How can a small protein grip a surface where greasy and aromatic side chains sit among charged ones? It must cover the nonpolar patches without burying charges unpaired. That is the problem posed by this largely helical site on a TIGR02646 family protein from Hymenobacter. All structures and binding effects here come from computation rather than measurement.

Target: MIQVTKSATEPAILGRRGTRHLRQLEQLYTADPAACRAPENTRLKSRDGIYNDATVKEQLRLDQHKKCCYCESLFTATSYGDVEHFRPKAGYQQDWRGPLSKPGYYWLAYEWTNLLFSCQLCNQEYKGNYFPLRDPATRALMHTEALNREQALLLHPALDNPALHITFVQDAIKALDDRGEASIQAFGLDRPDLIKSRLDRLKELFYARIVGALKFMAPLEEREQEFLTELGLSVAEGKEAAAEARQIWQEAALDPAEYAGMVRANFPHLPQH

Starting 77-residue minibinder: MSFEEMLKSNSPFRIIMRKLFQKKDKILQKIFQLLSNSKDNKLSEEDIEEIVEEIDDDDDDSAKELIIEILKEDFLK

The two are predicted to dock like this:
């Protein structure tokens, strides 16, 4: 998990249709707060056609380099991904897998800073409506209440620096504090398939470092000739592979790179900008 | 850039990667095992000697010297 830089300019639909529908939700709440707080209430439903608009999803993908904001996986070849609400719009759970409370953060359903791009595993299988506060009594329960009293335990990818709360020892994710621990659990950042993907990335980077050390300049070194022969490659193919390997290594800690947070923790000397 | 991304997925480096994973996976597992036991993500000279012993087999030495050079450059205490 690395810090995301969101576009300063939000998609226009959020300020137009989003603002109009938000006013309707505010009126519904004001008319009958007790009905809106009831466990069976569905009156404060946000509109998928607003926050899932193609312009919203595309801008989030651009800002995040097509990565999940939580696990940093590049998954868009096999899944469209989710527009994730950091503060859940439909309800909230203070406790892990605990009871659902209402209302959710209905007034943040179209708030640009509350919208992120995530894979379905981090969002649907793990986070869901889980949104713990350090002090549950500080929770904003309606659109007129300020969020500045809330101390969220989950890390916000755009507002927090994840490197202060989470680190890696090779492929193993580690919490540095209680916010790190809550976020690893909430987003499932220690799930077995993700650990394996991070290990496979570390192996790939090690080979990039090895292959990138080969220059294939005339006259060829004996080890370079043996390498090409063993792998059945031409000199031109060897040069292309070595150049790509050097690029992969040099870019491995940059924001577009898969699992860059892990790479930064293990190779702090690599460029991060 | 989807077309360019597709070309990178079948690049000579990716072909090499698949072959090296088949050939050298045990060596990499050993390296990362020793690093995981380290407090500072560094290897001792004894650790490097242990990795060198694991590298030996019917495979030629073309990658051995490079692996040793990288371990000494990036990971040696």
């Amino acid at each position: 998990m690395i810090q995301v830089t969101k576009s300063a300019t939000e998609p226009a639909i959020l300020g137009r249709r989003g603002t109009r529908h938000l006013r309707q939700l505010e009126q519904l709440y004001t008319a009958d707060p007790a009905a809106c707080r009831a466990p069976e209430n569905t009156r404060l439903k946000s509109r998928d056609g607003i926050y899932n608009d193609a312009t919203v999803k595309e801008q989030l993908r651009l800002d995040q380099h097509k990565k999940c904001c939580y696990c940093e996986s590049l998954f868009t070849a096999t899944s469209y991904g989710d527009v994730e609400h950091f503060r859940p719009k439909a309800g909230y759970q203070q406790d892990w897998r605990g009871p659902l409370s209402k209302p959710g953060y209905y007034w943040l359903a179209y708030e640009w800073t509350n919208l992120l791009f995530s894979c379905q595993l981090c969002n649907q299988e793990y986070k869901g409506n889980y949104f713990p506060l350090r002090d549950p009594a500080t929770r904003a329960l309606m659109h007129t209440e300020a969020l500045n009293r809330e101390q969220a335990l989950l890390l916000h990818p755009a507002l927090d620096n994840p490197a202060l709360h989470i680190t890696f020892v090779q492929d193993a994710i580690k919490a540095l504090d209680d916010r790190g621990e809550a976020s690893i659990q909430a987003f499932g950042l220690d799930r077995p398939d993700l650990i394996k993907s991070r290990l496979d990335r570390l192996k790939e980077l090690f080979y990039a470092r090895i292959v990138g050390a080969l220059k294939f300049m005339a006259p060829l070194e004996e080890r370079e000739q043996e390498f090409l022969t063993e792998l059945g490659l031409s000199v031109a193919e060897g040069k292309e592979a070595a150049a790509e390997a050097r690029q992969i290594w040099q870019e491995a800690a940059l924001d577009p790179a898969e699992y860059a947070g892990m790479v930064r923790a293990n190779f702090p000397h690599l460029p991060q900008h | 850039m989807s077309f360019e991304e597709m070309l990178k997925s079948n690049s000579p480096f990716r072909i090499i990667m698949r072959k090296l994973f088949q050939k050298k996976d045990k060596i990499l597992q050993k390296i990362f095992q020793l690093l995981s036991n380290s407090k500072d993500n560094k290897l001792s000279e004894e650790d490097i000697e242990e990795i060198v012993e694991e590298i030996d087999d019917d495979d030629d030495d073309s990658a051995k010297e490079l692996i040793i050079e990288i371990l000494k450059e990036d990971f040696l205490k």

Each round alters the running best. Mutated residues belong to the binder, and the partners they touch belong to the target.

Q: Phe13 lies between target helices, near Tyr207 and Ile248. Ile67 and Ile70 touch Ile210, and Leu71 touches Phe206. What follows from Phe13 to Trp, Ile67 to Arg, Ile70 to Phe and Leu71 to Val?

A: The score hardly moves, and the starting design stays. The binder shifts, and Trp13 adds Glu204 while Arg67 and Val71 lack steady partners. Gains and losses may cancel.

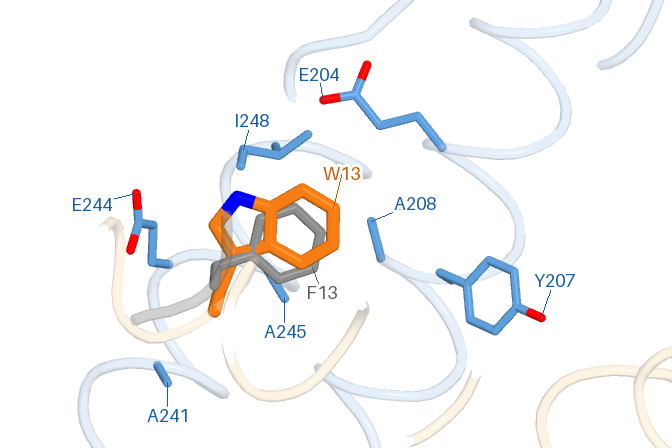
Phe13 to Trp near Tyr207 and Ile248, with the old side chain gray, the new one orange and target residues blue. Only one of the repeated predictions is pictured each time, with dashes for its possible hydrogen bonds; only those that persist from model to model count as bonds in the text.

Q: Ile16 rests against Val211, Phe227, Leu231 and Leu233. How does Ile16 to Val fare?

A: The modelled interface improves, making this the running best. Val16 trades Leu231 for Ala241, and binder Phe3 now meets Asp200, Lys203 and Tyr207. The shorter side chain may let its helix settle differently.

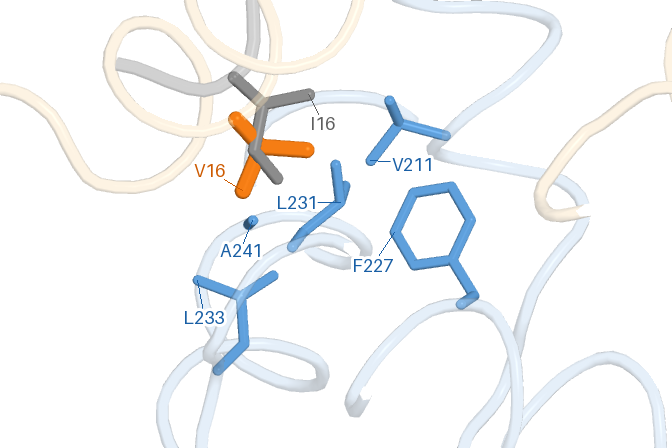
Ile16 to Val among Val211, Phe227, Leu231, Leu233 and Ala241.

Q: Ile31 touches Phe206, and Glu69 forms a salt bridge with Arg223. What about Ile31 to Val with Glu69 to Asp?

A: The pair is predicted to be tolerated, without gain, and is not kept. Both contacts survive, probably because each mutation preserves the original chemistry.

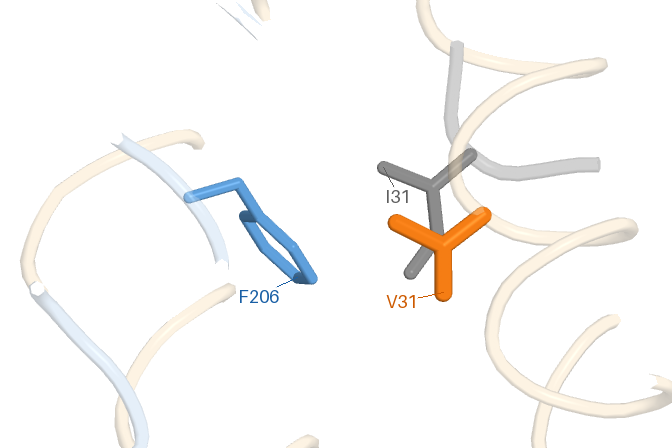
Ile31 to Val beside Phe206.

Q: Pro12 touches Glu240 and Ala241, Leu66 touches Ile210, Ala213 and Leu214, Glu69 pairs with Arg223, and Phe75 meets Phe206 and Phe267. What comes of Pro12 to Met, Leu66 to Asn, Glu69 to Asp and Phe75 to Tyr?

A: The set is predicted to diminish binding and is dropped. Met12 adds Glu237 and Tyr75 keeps its partners, but Asp69 loses the salt bridge. Asn66 hydrogen-bonds to the Ile210 backbone while leaving Ala213 and Leu214, perhaps a poor exchange on a greasy patch.

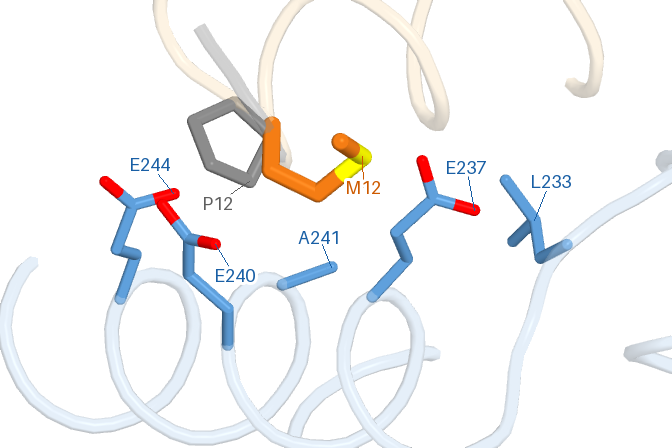
Pro12 to Met near Glu237, Glu240 and Ala241.

Q: Phe13 contacts Tyr207 and Val211, Leu20 contacts Tyr207, Phe227 and Leu231, Lys39 grazes Val169, and Leu66 covers Leu214. How do Phe13 to Tyr, Leu20 to Phe, Lys39 to Ala and Leu66 to Asn compare?

A: This variant is inferior by the score and is set aside. Tyr13 hydrogen-bonds to Glu204 but leaves Tyr207 and Val211. Phe20 swaps Leu231 for Ile210 and Val211, Ala39 has no steady partner, and Asn66 only brushes Arg223. Lost nonpolar packing may contribute.

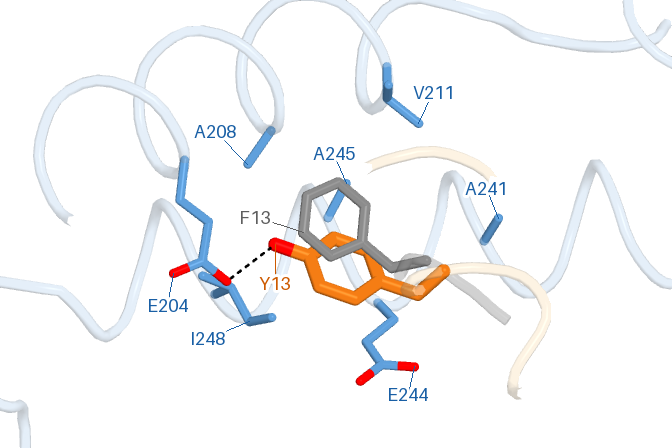
Phe13 to Tyr near Glu204, Val211 and Ile248.

Q: Pro12 sits at the start of the binder's second helix, against Glu240 and Ala241. What does Pro12 to Ala do alone?

A: It is predicted to be severely damaging, so proline stays. No reliable bound arrangement emerges, leaving no contacts to explain why. Proline's rigidity may help position the helix in this particular sequence.

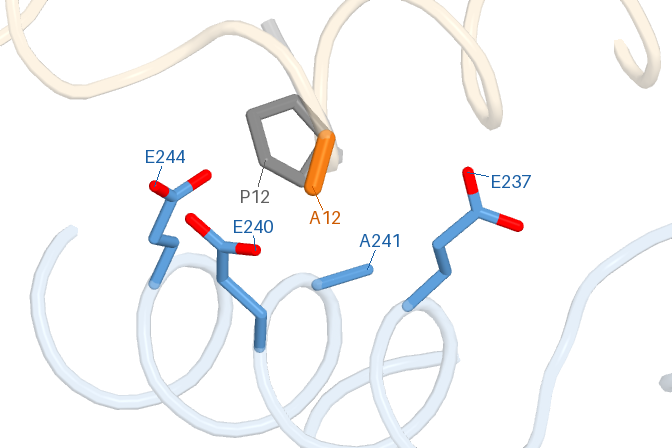
Pro12 to Ala near Glu240 and Ala241.

Q: Ile67 leans on Ile210. What is the effect of Ile67 to Val?

A: The modelled interface deteriorates, and isoleucine is retained. Val67 still touches Ile210, but binder Val16 loses Leu233, and binder Asp61 approaches the similarly charged Glu226. A small trim may subtly reseat the binder.

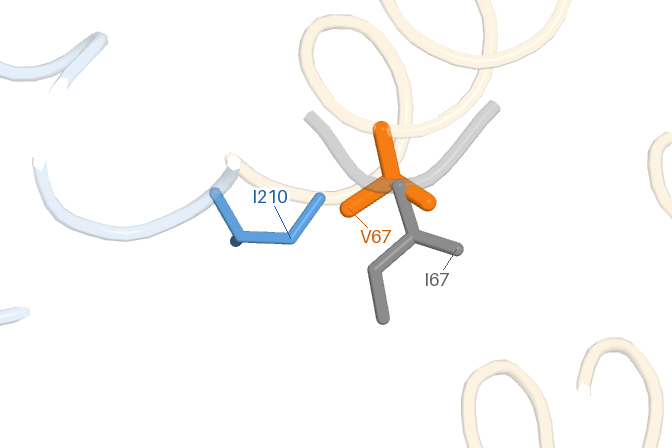
Ile67 to Val beside Ile210.

Q: Leu20 lies against Tyr207, Phe227 and Leu231, and Leu35 against Gln170. What happens with Leu20 to Val and Leu35 to Pro?

A: Predicted binding falls sharply, and both are discarded. The binder cannot be placed with confidence. Proline may disrupt the third helix, or valine may reach too little of the patch; this round cannot separate them.

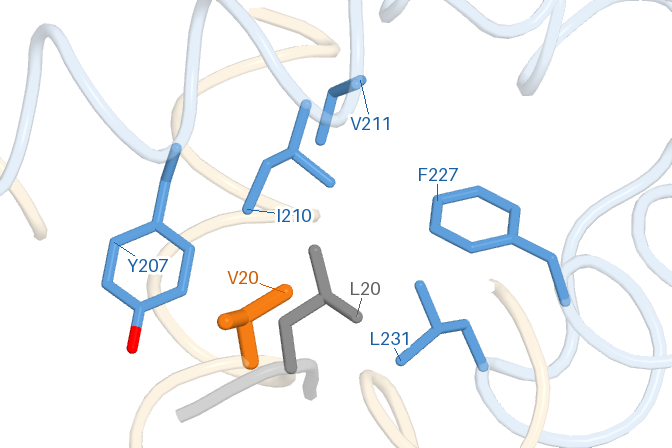
Leu20 to Val near Tyr207, Phe227 and Leu231.

Q: Lys19 hydrogen-bonds to the Leu231 backbone and touches Leu233, while Phe32 covers Leu202, Lys203 and Phe206. How do Lys19 to Arg and Phe32 to Met perform?

A: They are inferior by the score and go no further. Arg19 keeps the hydrogen bond but loses Leu233. Met32 touches Leu199 and Leu202, leaving Lys203 and Phe206, so reduced coverage of that aromatic ring may matter.

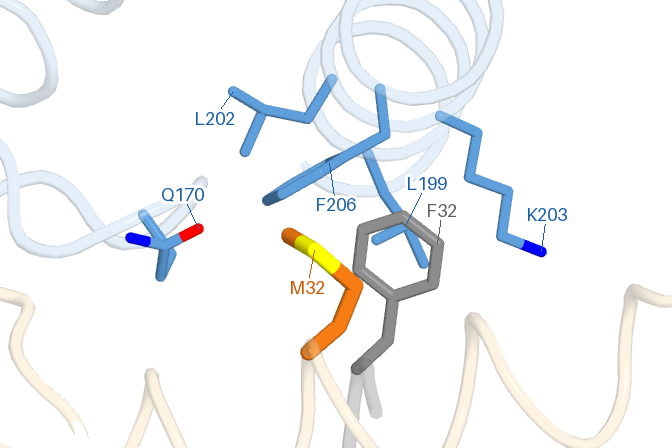
Phe32 to Met near Leu199, Leu202, Lys203 and Phe206.

Q: Pro12 touches Glu240, Val16 touches Val211 and Phe227, Met17 touches Glu204 and Tyr207, and Ser62 hydrogen-bonds to Glu230. What results from Pro12 to Ala, Val16 to Phe, Met17 to Ala and Ser62 to Leu?

A: Predicted binding is about level, so the running best stands. Ala12 keeps proline's partners, Ala17 loses Glu204, and Leu62 replaces hydrogen bonding with packing. Phe16 spreads onto Leu214, Phe216 and Leu231, possibly compensating. The cost of Ala12 evidently depends on context.

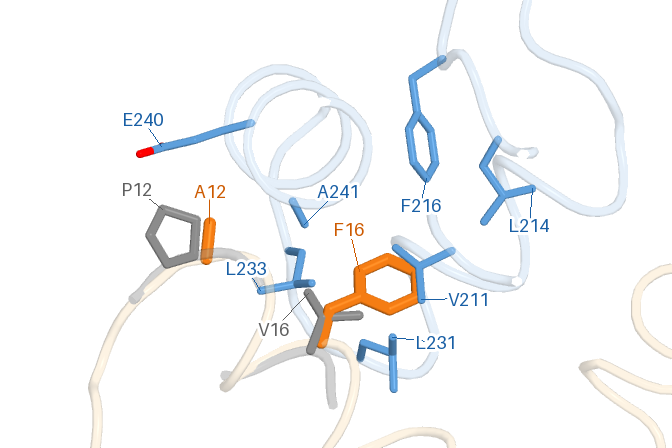
Val16 to Phe and Pro12 to Ala near Leu214, Phe216, Glu240 and Ala241.

Q: Phe21 touches Tyr207, and Ile70 touches Arg209 and Ile210. What about Phe21 to His with Ile70 to Val?

A: Together they are predicted to boost binding, giving a new running best. His21 adds a hydrogen bond to Tyr207, whose hydroxyl suits a polar partner, and Val70 adds Phe206. Either could be responsible.

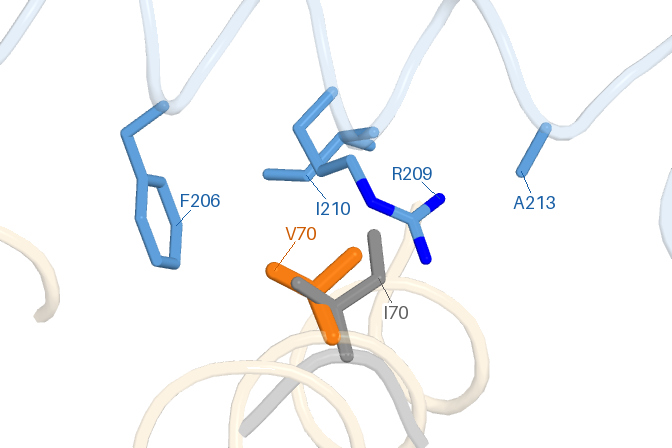
Ile70 to Val near Phe206, Arg209 and Ile210.

Q: Val70 now meets Phe206, Arg209 and Ile210. How does Val70 to Tyr turn out?

A: The modelled interface deteriorates greatly, and valine remains. Tyr70 has the same partners, so its contacts explain little, although binder Asp74 loses packing against Arg209. Phenylalanine was tolerated here among other mutations, so bulk alone is an uncertain explanation.

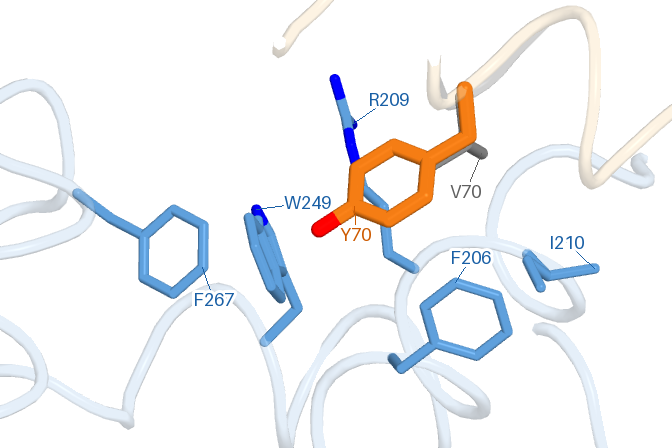
Val70 to Tyr near Phe206, Arg209 and Ile210.

Q: Phe13 touches Tyr207, Val16 touches Phe227, Leu35 touches Gln170, and Glu73 pairs with Arg209. What follows from Phe13 to Tyr, Val16 to Phe, Leu35 to Ser and Glu73 to Tyr?

A: The combination is far inferior by the score and is rejected. The binder moves, with Tyr13 hydrogen-bonding to target backbone but leaving Tyr207. Phe16 adds Leu214 and Leu231, Ser35 meets Phe206, and Tyr73 lacks a steady partner. The displacement and the lost salt bridge are plausible causes.

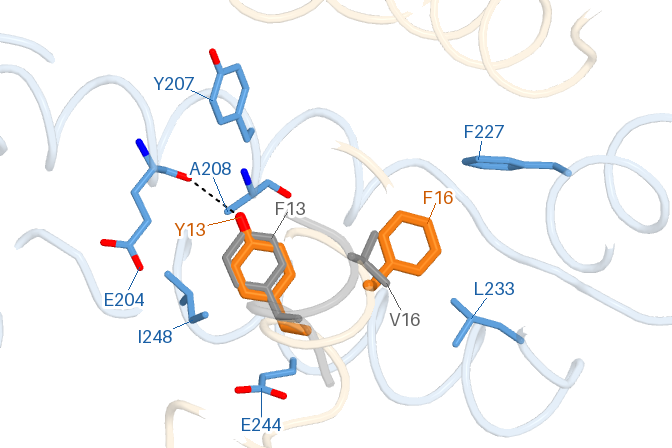
Phe13 to Tyr and Val16 to Phe near Glu204, Tyr207 and Phe227.

Q: His21 hydrogen-bonds to Tyr207, Phe32 covers Leu199, Leu202, Lys203 and Phe206, Asn41 hydrogen-bonds to Gln170 and Asn266, and Leu66 touches Ile210, Leu214, Arg223 and Phe227. How do His21 to Tyr, Phe32 to Ile, Asn41 to Phe and Leu66 to Ile fare?

A: They are predicted to be advantageous and join the running best. Tyr21 only skims Tyr207, Ile66 retains Leu214 and Arg223, and Ile32 lies on Lys203, Phe206 and Tyr207. Phe41 covers Leu199, Leu202 and Phe206, with its backbone hydrogen-bonded to Gln170. Positions 32 and 41 may share this greasy patch well, though no mutation is isolated.

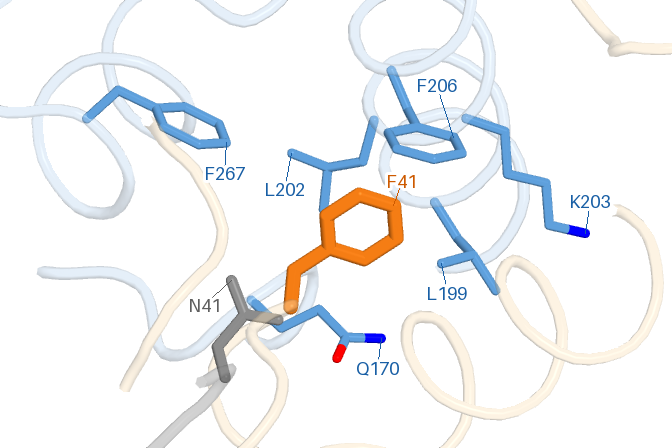
Asn41 to Phe near Gln170, Leu199, Leu202 and Phe206, with the old binder overlaid on the new pose.

Q: Met6 touches Asp200 and Glu204, Ile32 and Phe41 share Phe206, and Ala63 makes a backbone hydrogen bond to Glu226. What comes of Met6 to Phe, Ile32 to Phe, Phe41 to Lys and Ala63 to Leu?

A: They are predicted to diminish binding substantially and are not adopted. Leu63 gains Ile210, Leu214 and Phe227, but Phe6 has no steady partner. Phe32 leaves Phe206, and Lys41 touches Val169 and Gln170 instead of the greasy patch, which probably contributes.

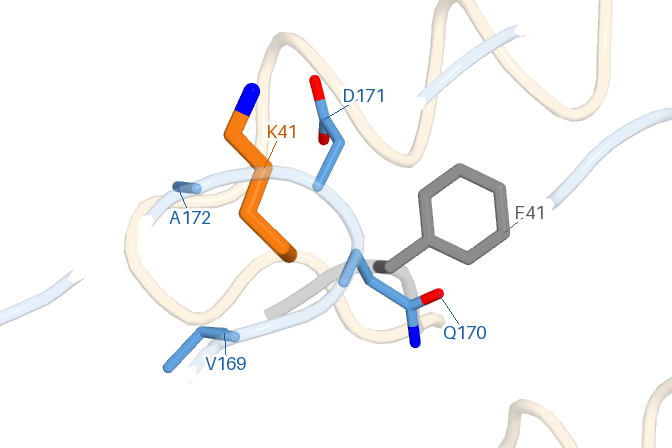
Phe41 to Lys near Val169 and Gln170, with the old binder overlaid on the new pose.

The overall best comes from round 14 and carries Val16, Tyr21, Ile32, Phe41, Ile66 and Val70. It is far superior to the start by the score, and its interface is confidently predicted.

Final sequence: MSFEEMLKSNSPFRIVMRKLYQKKDKILQKIIQLLSNSKDFKLSEEDIEEIVEEIDDDDDDSAKEIIIEVLKEDFLK

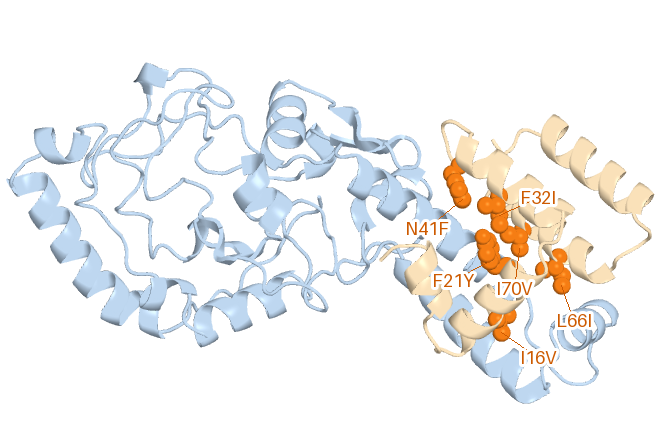
The final complex, with the target pale blue, the binder pale orange and side chains that differ from the start as orange spheres.

The predictions favor a nonpolar core. Binder Phe13 lies between target Tyr207 and Ile248, while binder Val16 and Leu20 cover the patch around Phe227. Binder Ile32 and Phe41 cover the region around Phe206, and aliphatic side chains at 66, 67 and 70 follow Leu214 and Ile210. At the rim, the favored design pairs binder Arg14 with Glu204, Glu69 with Arg223, and Glu73 and Asp74 with Arg209.

The predictions argue against lone changes to Ala12, Val67 or Tyr70 in the binder. More tentatively, since these came with other mutations, they disfavor Tyr13, Pro35, Lys41 and Asn66. In these models, the target mainly wants well-fitted hydrophobic side chains bordered by complementary charges.